# Mutating a nanobody against a bacterial glycogen-binding domain protein

The starting design is a 118-residue nanobody that rests its CDR2 and nearby framework against strands and loops of a bacterial AMP-activated protein kinase glycogen-binding domain-containing protein. All structures and binding outcomes here are computed, not measured.

Target: MKKSDSNKKKSVEFRLQAEPGKNIFVAGTFNNWNPIKMKQTDKGGGLYTITFHLPPGSHEYKFVVDDDWQIDSKNPETVQNAFGSMNSIVTL

Starting design: EVQLQESGGGLVQAGGSLRLSCAASGSPVEDYNMGWYRQAPGKQREVVAVIFVTGVKRYVDSVKGRFTISRDNAKNTVYLQMNSLKPEDTAVYYCNVNNFQIEDVDEWGKGTLVTVSS

The predicted pose of the binder on its target:
């Protein structure tokens, strides 16, 4: 029985541990690579998060820490990008 | 509509520096993602650096640590400071503006030639 689950967006939380007081962003295919600021959610413990509702398929992304574009170190899946480095990728 | 005028290109010895300028009119540069691209002879145009509306910057790996993109909102101008230039940096450099909106504003300058001699 086919439900709308194949077309249903899923909630995806991106998480990054970083020093407090840094400017932390996420950018990816889902926001046309325009960095969006992540929210510190643990009152000074340095955990930054943001949630997107994403459709099924592959989604490429990177974190930005004070202009340093990084893959998600907790996600082993990567693909090449046009800047000569790698993007993280999540498949839903 | 945004109009772009690049300047600052020229001939420079390897190891030298140049600063490219991209003067904009029609709209404030801080409202757009602004980028520098380059095209070497016989090659495809490639991204060099981008400064986003948020102020976040991104560079192609080959220029990281040598080039700095910046903007001066008072002069409505975006710069590319190019240090430690190498012969492989020889190219026509183009300024580009792109909007976050669904119907993107995608404007290019006419380009400025940078030649780096060994």
């Amino acid at each position: 029985m086919k439900k709308s689950d194949s077309n249903k967006k899923k909630s995806v939380e991106f998480r990054l541990q970083a020093e407090p007081g840094k400017n932390i962003f996420v950018a990816g295919t889902f926001n046309n690579w325009n960095p969006i600021k992540m929210k510190q959610t643990d009152k000074g413990g340095g955990l930054y998060t943001i949630t997107f509702h994403l459709p099924p398929g592959s989604h490429e992304y990177k974190f930005v820490v004070d202009d340093d574009w990084q893959i998600d170190s907790k996600n082993p899946e990567t693909v090449q990008n046009a800047f000569g480095s790698m993007n993280s990728i999540v498949t839903l | 509509e945004v109009q772009l005028q690049e300047s600052g290109g020229g001939l420079v010895q390897a190891g030298g520096s140049l600063r490219l300028s991209c003067a904009a009119s029609g709209s404030p540069v801080e409202d757009y993602n602004m980028g520098w691209y380059r095209q070497a002879p016989g090659k495809q145009r490639e991204v060099v650096a981008v400064i986003f509306v948020t102020g976040v910057k991104r560079y192609v790996d080959s220029v990281k640590g040598r080039f700095t993109i910046s903007r001066d909102n008072a002069k409505n101008t975006v710069y590319l400071q190019m240090n430690s230039l190498k012969p492989e940096d020889t190219a026509v450099y183009y300024c580009n503006v792109n909007n976050f909106q669904i119907e993107d504003v995608d404007e290019w300058g006419k380009g400025t030639l940078v030649t780096v001699s060994s």

Numbering runs sequentially along each chain, not by an antibody scheme. In the binder's CDR2, Phe52, Thr54, Val56 and Arg58 together cover target Phe25, Pro35, Trp69 and Phe83. Binder framework residues Val47, Val60 and Asp61 also meet Phe83, while Asn33 in CDR1 and Phe100 in CDR3 reach target Asn34. Every mutation is in the binder, and each candidate builds on the running best.

## Candidate 1

Phe100 lies against target Asn34. How does binding shift, if at all, with Phe100 to Trp?

Prediction: It shifts downward.

The tryptophan meets target Asn32 instead, perhaps because the larger ring fits poorly beside Asn34.

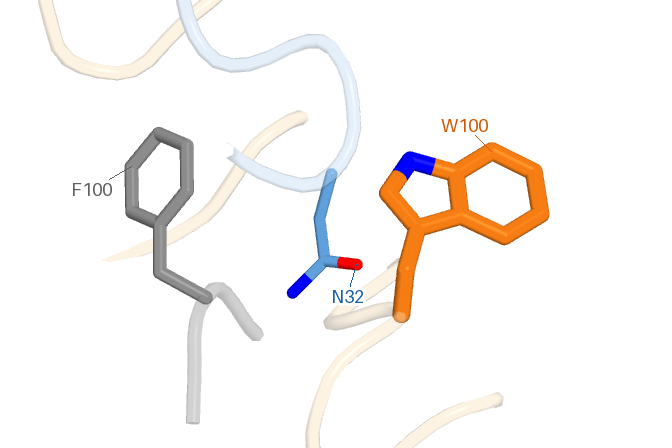
Phe100 to Trp near target Asn32, with the old side chain overlaid in gray, the new one orange and the target blue. The close-ups each come from a single predicted structure, whose polar contacts are dashed; the text counts only contacts that most of the models share.

## Candidate 2

Thr54 in CDR2 contacts target Phe25. Is Thr54 to Val tolerated without loss of affinity?

Prediction: Yes, and affinity even improves. Val54 is carried forward.

Valine only grazes target Phe25 and Pro35, while binder Phe100 gains contact with target Asn32. Replacing a hydroxyl with a methyl probably suits the nonpolar patch at Phe25.

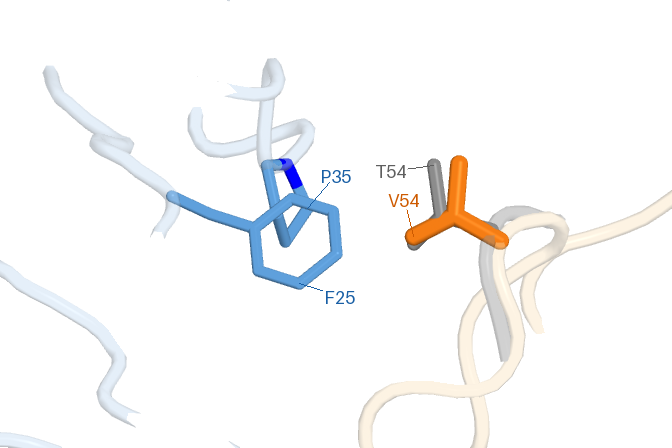
Thr54 to Val beside target Phe25 and Pro35.

## Candidate 3

Phe52 in CDR2 rests on target Pro35 and Trp69. Should Phe52 to Tyr be avoided?

Prediction: No, it boosts binding. Tyr52 joins Val54 in the running best.

Tyrosine keeps both contacts. Binder Val54 settles against target Pro35, while binder Phe100 leaves target Asn34. CDR2 may sit more snugly, though the added hydroxyl has no evident partner.

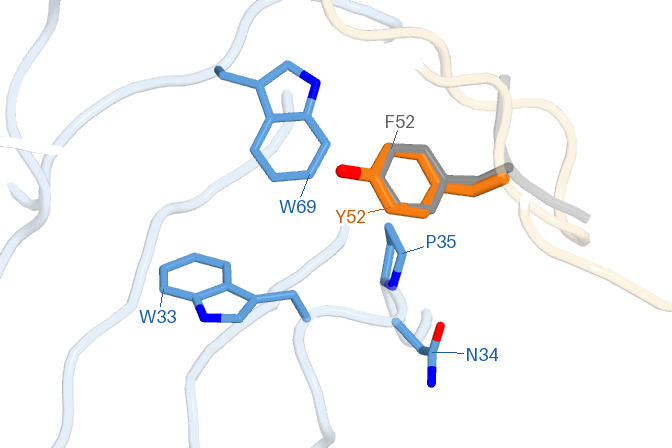
Phe52 to Tyr beside target Pro35 and Trp69.

## Candidate 4

Arg58 in CDR2 spans target Trp69 and Phe83, near the target's similarly charged Lys62. Is binding tighter or looser after Arg58 to Gln?

Prediction: Neither, really. Arg58 stays.

Glutamine reaches both rings, and removing the like charge brings no apparent net gain.

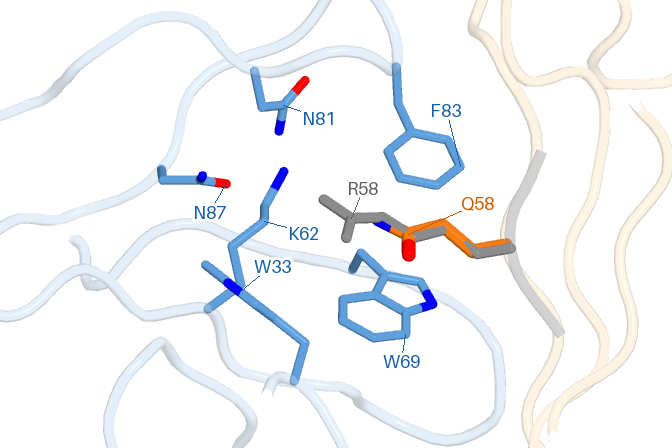
Arg58 to Gln among target Lys62, Trp69 and Phe83.

## Candidate 5

Asn33 in CDR1 hydrogen-bonds to target Asn34. Is binding weaker or stronger with Asn33 to Asp?

Prediction: Much weaker.

The hydrogen bond disappears, and binder Val54 loses target Pro35. Aspartate adds a charge and lacks the amide donor that this bond may need.

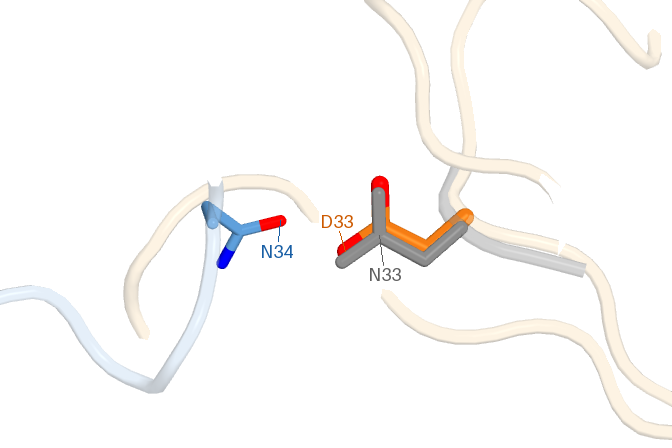
Asn33 to Asp beside target Asn34.

## Candidate 6

Arg58 touches target Trp69 and Phe83. Which way, if any, does Arg58 to Leu move binding?

Prediction: Sharply downward.

Leucine keeps only Trp69. Binder Val50 and Val60 also lose Phe83, and binder Val47 loses target Ala82. The shorter, branched chain seems unable to hold that target loop close.

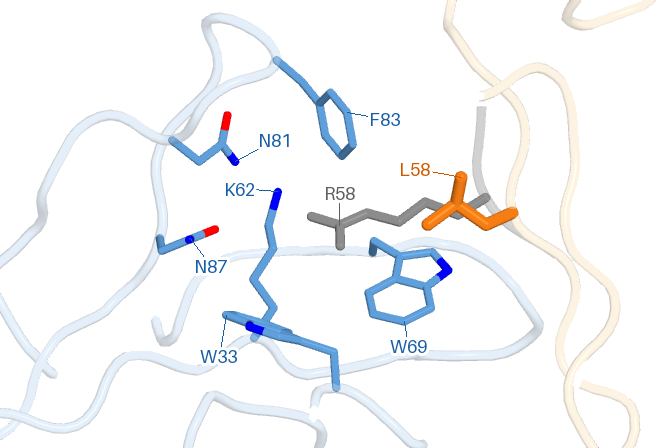
Arg58 to Leu with target Trp69 and Phe83.

## Candidate 7

In the running best, Asn33 bonds to target Asn34 and Phe100 leans on target Trp33. Are Asn33 to Asp and Phe100 to Trp tolerated together?

Prediction: No, affinity is lost.

Tryptophan contacts target Asn32 and Asn34 and hydrogen-bonds to the Asn32 backbone. However, Asp33 lacks the original hydrogen bond, and binder Val54 loses target Phe25. The predicted drop is smaller than with Asp33 alone, so the new contacts may partly compensate.

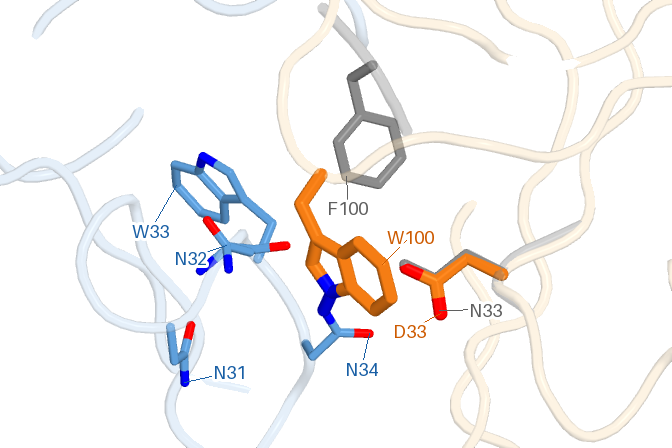
Asn33 to Asp and Phe100 to Trp near target Asn32, Trp33 and Asn34, with the old binder overlaid.

## Candidate 8

Lys57 in CDR2 makes backbone hydrogen bonds to target Asp67 and Trp69. Should Lys57 to Phe be avoided?

Prediction: Yes, binding drops.

Both bonds survive, so the contacts do not explain the loss. Lysine's positive charge might be useful near the acidic Asp67.

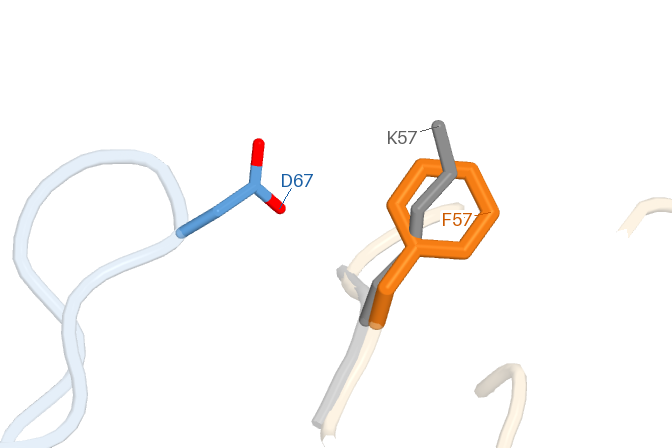
Lys57 to Phe beside target Asp67.

## Candidate 9

Arg58 bridges target Trp69 and Phe83. Does Arg58 to Asn tighten or loosen binding?

Prediction: It loosens it.

Asparagine still touches both rings. Being one methylene shorter than glutamine, it may meet them less comfortably.

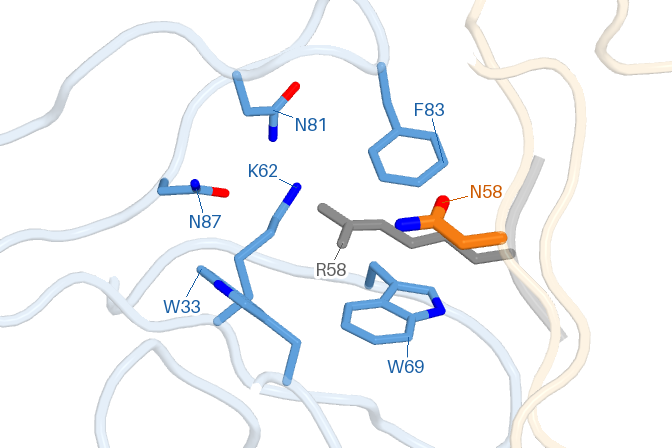
Arg58 to Asn with target Trp69 and Phe83.

## Candidate 10

Phe100 sits against target Trp33. Is binding weaker or stronger with Phe100 to Val?

Prediction: Neither. Phe100 stays.

Valine merely brushes target Asn34, suggesting that the binder's ring here contributes little overall.

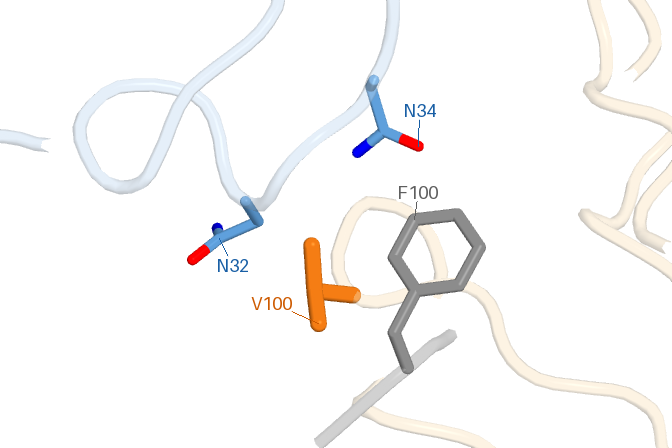
Phe100 to Val near target Asn32 and Asn34, with the old binder overlaid.

## Candidate 11

Arg58 lies across target Trp69 and Phe83. How does binding shift, if at all, with Arg58 to Lys?

Prediction: It falls steeply.

Lysine retains Trp69, but both it and binder Val50 lose Phe83. Positive charge alone appears insufficient; the flat end groups of arginine and glutamine may suit these rings better.

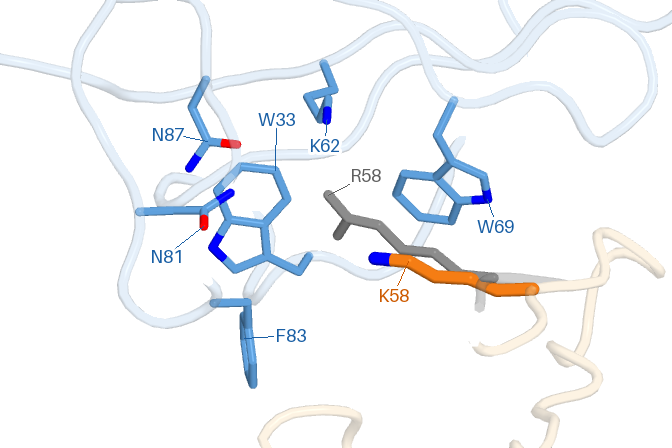
Arg58 to Lys among target Lys62, Trp69 and Phe83.

## Candidate 12

Arg58 reaches target Trp69 and Phe83. Is Arg58 to Ser tolerated?

Prediction: No, much affinity is lost.

Serine touches only Trp69 and is probably too short to span both rings. As with leucine, binder Val47 loses target Ala82, and binder Val50 and Val60 lose Phe83.

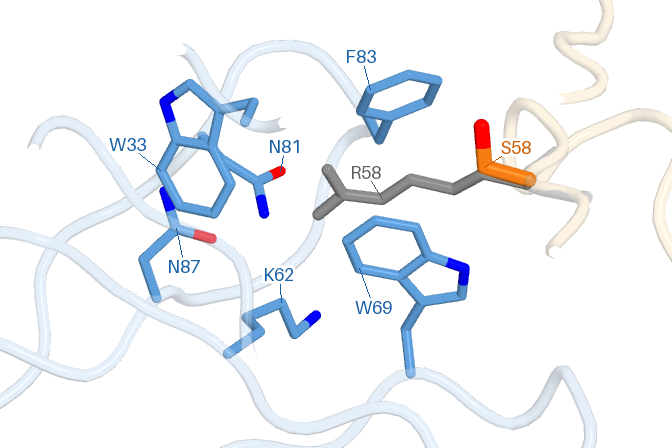
Arg58 to Ser with target Trp69 and Phe83.

## Candidate 13

Val50 in CDR2 nestles against target Phe83. Should Val50 to Thr be avoided?

Prediction: Yes, binding drops.

Threonine has a similar shape but only skims the ring. Its hydroxyl is likely a poor match for this nonpolar contact.

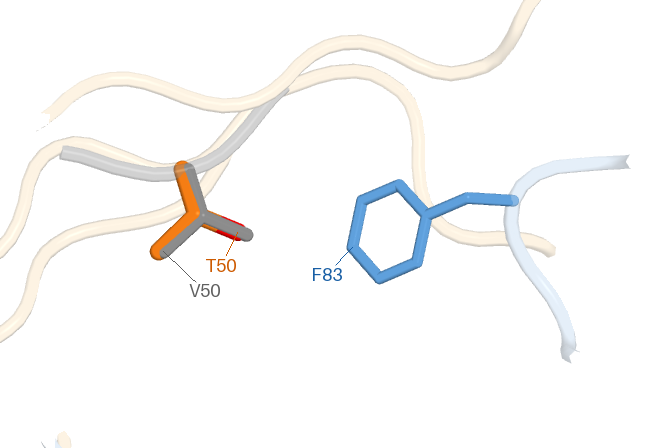
Val50 to Thr beside target Phe83.

## Candidate 14

Val54 covers target Phe25 and Pro35, and Phe100 meets target Trp33. Is binding tighter or looser after Val54 to Ala plus Phe100 to Tyr?

Prediction: Looser.

Alanine hardly reaches either partner, while Tyr100 trades Trp33 for a backbone hydrogen bond to target Asn32. Reduced nonpolar contact is a plausible cause, but neither mutation is tested alone.

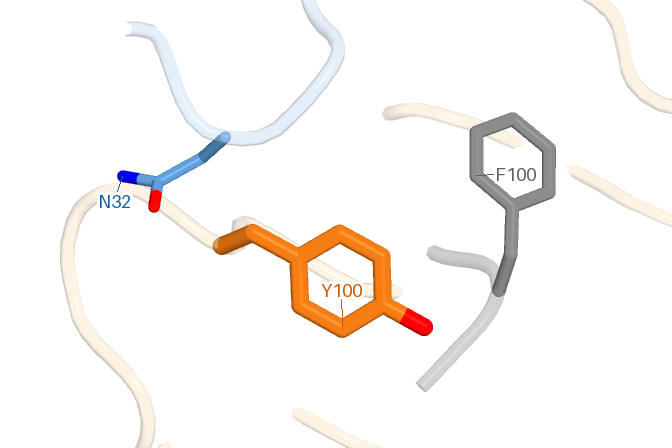
Phe100 to Tyr beside target Asn32.

## Candidate 15

Arg58 contacts target Trp69 and Phe83 near Lys62, whereas Glu103 in CDR3 has no lasting target contact. Is binding weaker or stronger with Arg58 to Gln plus Glu103 to Pro?

Prediction: Stronger. Both mutations are carried forward.

Glutamine keeps both rings without the like charge, and proline finds no stable partner. Since Gln58 alone is predicted to be neutral, Pro103 appears to help, by itself or in combination. The contacts do not show how, though proline may stiffen CDR3.

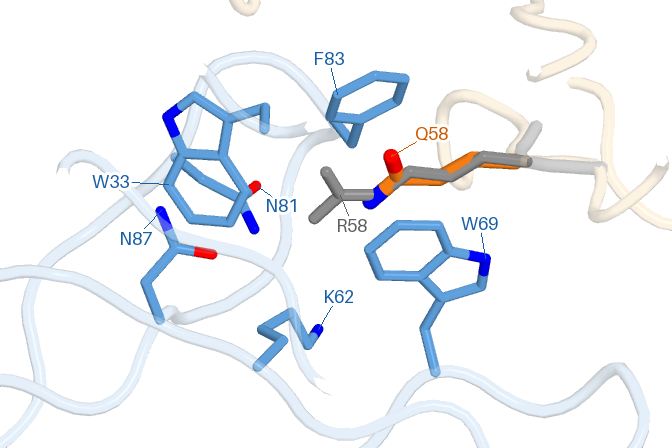
Arg58 to Gln among target Lys62, Trp69 and Phe83.

## Candidate 16

Gln101 in CDR3 rests against target Trp33 and Phe83. Does Gln101 to Val shift binding?

Prediction: Yes, downward.

Both contacts vanish, probably because valine is too short to reach the rings.

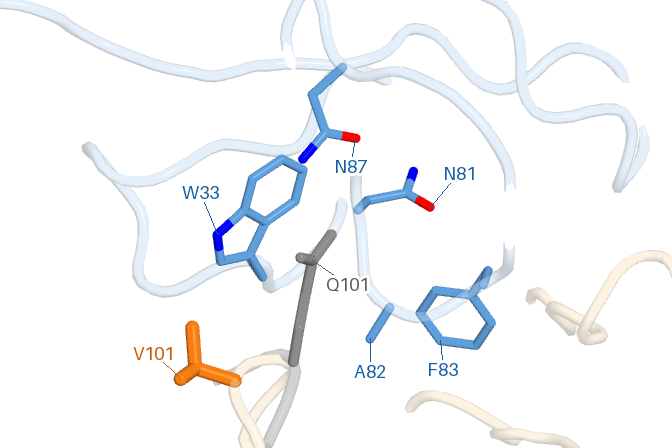
Gln101 to Val with target Trp33 and Phe83.

## Candidate 17

Tyr52 covers target Pro35 and Trp69. Is Tyr52 to Lys tolerated without loss of affinity?

Prediction: No, the loss is large.

Lysine touches both residues and adds a hydrogen bond to the backbone of target Trp33, while binder Phe100 gains target Asn32. These contacts do not explain the drop, but a flexible, charged chain is probably a poor substitute for a broad ring on this nonpolar surface.

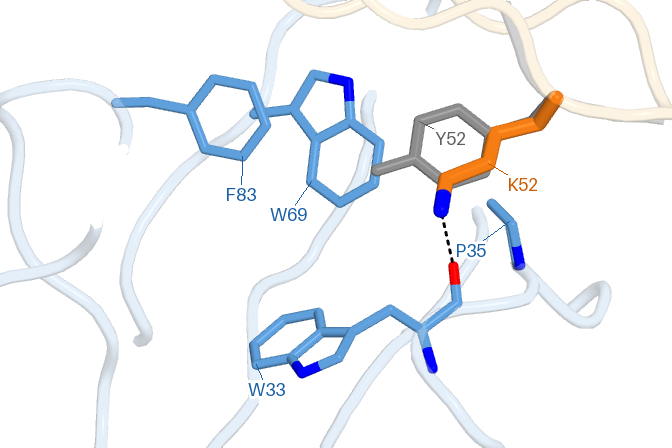
Tyr52 to Lys among target Trp33, Pro35 and Trp69.

## The final design

The overall best is candidate 15, which carries Phe52 to Tyr, Thr54 to Val, Arg58 to Gln and Glu103 to Pro. It is predicted to bind far better than the starting design, and its interface is modelled with confidence.

Final design: EVQLQESGGGLVQAGGSLRLSCAASGSPVEDYNMGWYRQAPGKQREVVAVIYVVGVKQYVDSVKGRFTISRDNAKNTVYLQMNSLKPEDTAVYYCNVNNFQIPDVDEWGKGTLVTVSS

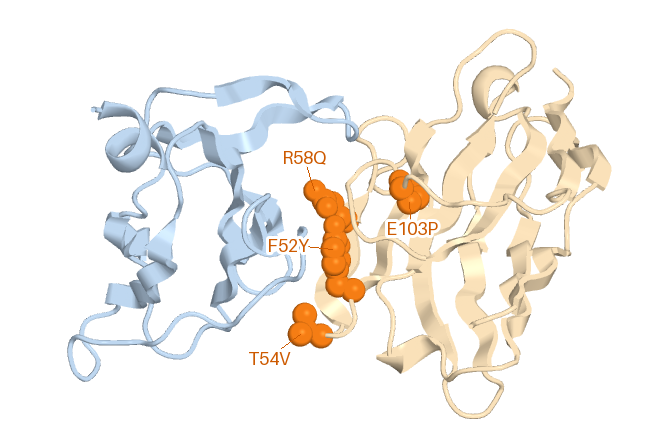
The final complex, with the target pale blue, the binder pale orange and the mutated side chains as orange spheres.

## What this target wants

The predictions favor a binder that covers target Phe25, Pro35 and Trp69 with an aromatic ring at position 52, preferably tyrosine, and valine at 54. Binder Val56, never varied, shares this patch. At binder position 57, the backbone bonds to Trp69, and lysine is preferred to phenylalanine.

Around target Phe83, the favored design gathers Val47, Val50, Val60 and Gln101, with a backbone hydrogen bond from Asp61. Binder position 58 does best with glutamine or arginine, which are long enough to span Trp69 and Phe83. The predictions also favor keeping the amide of binder Asn33 opposite target Asn34, and pairing binder Pro103 with Gln58. Binder position 100 accepts phenylalanine or valine.

The predictions weigh most heavily against aspartate at binder position 33, lysine at 52, and leucine, lysine or serine at 58, where all three give up Phe83. They also disfavor threonine at 50, asparagine at 58, tryptophan at 100 and valine at 101.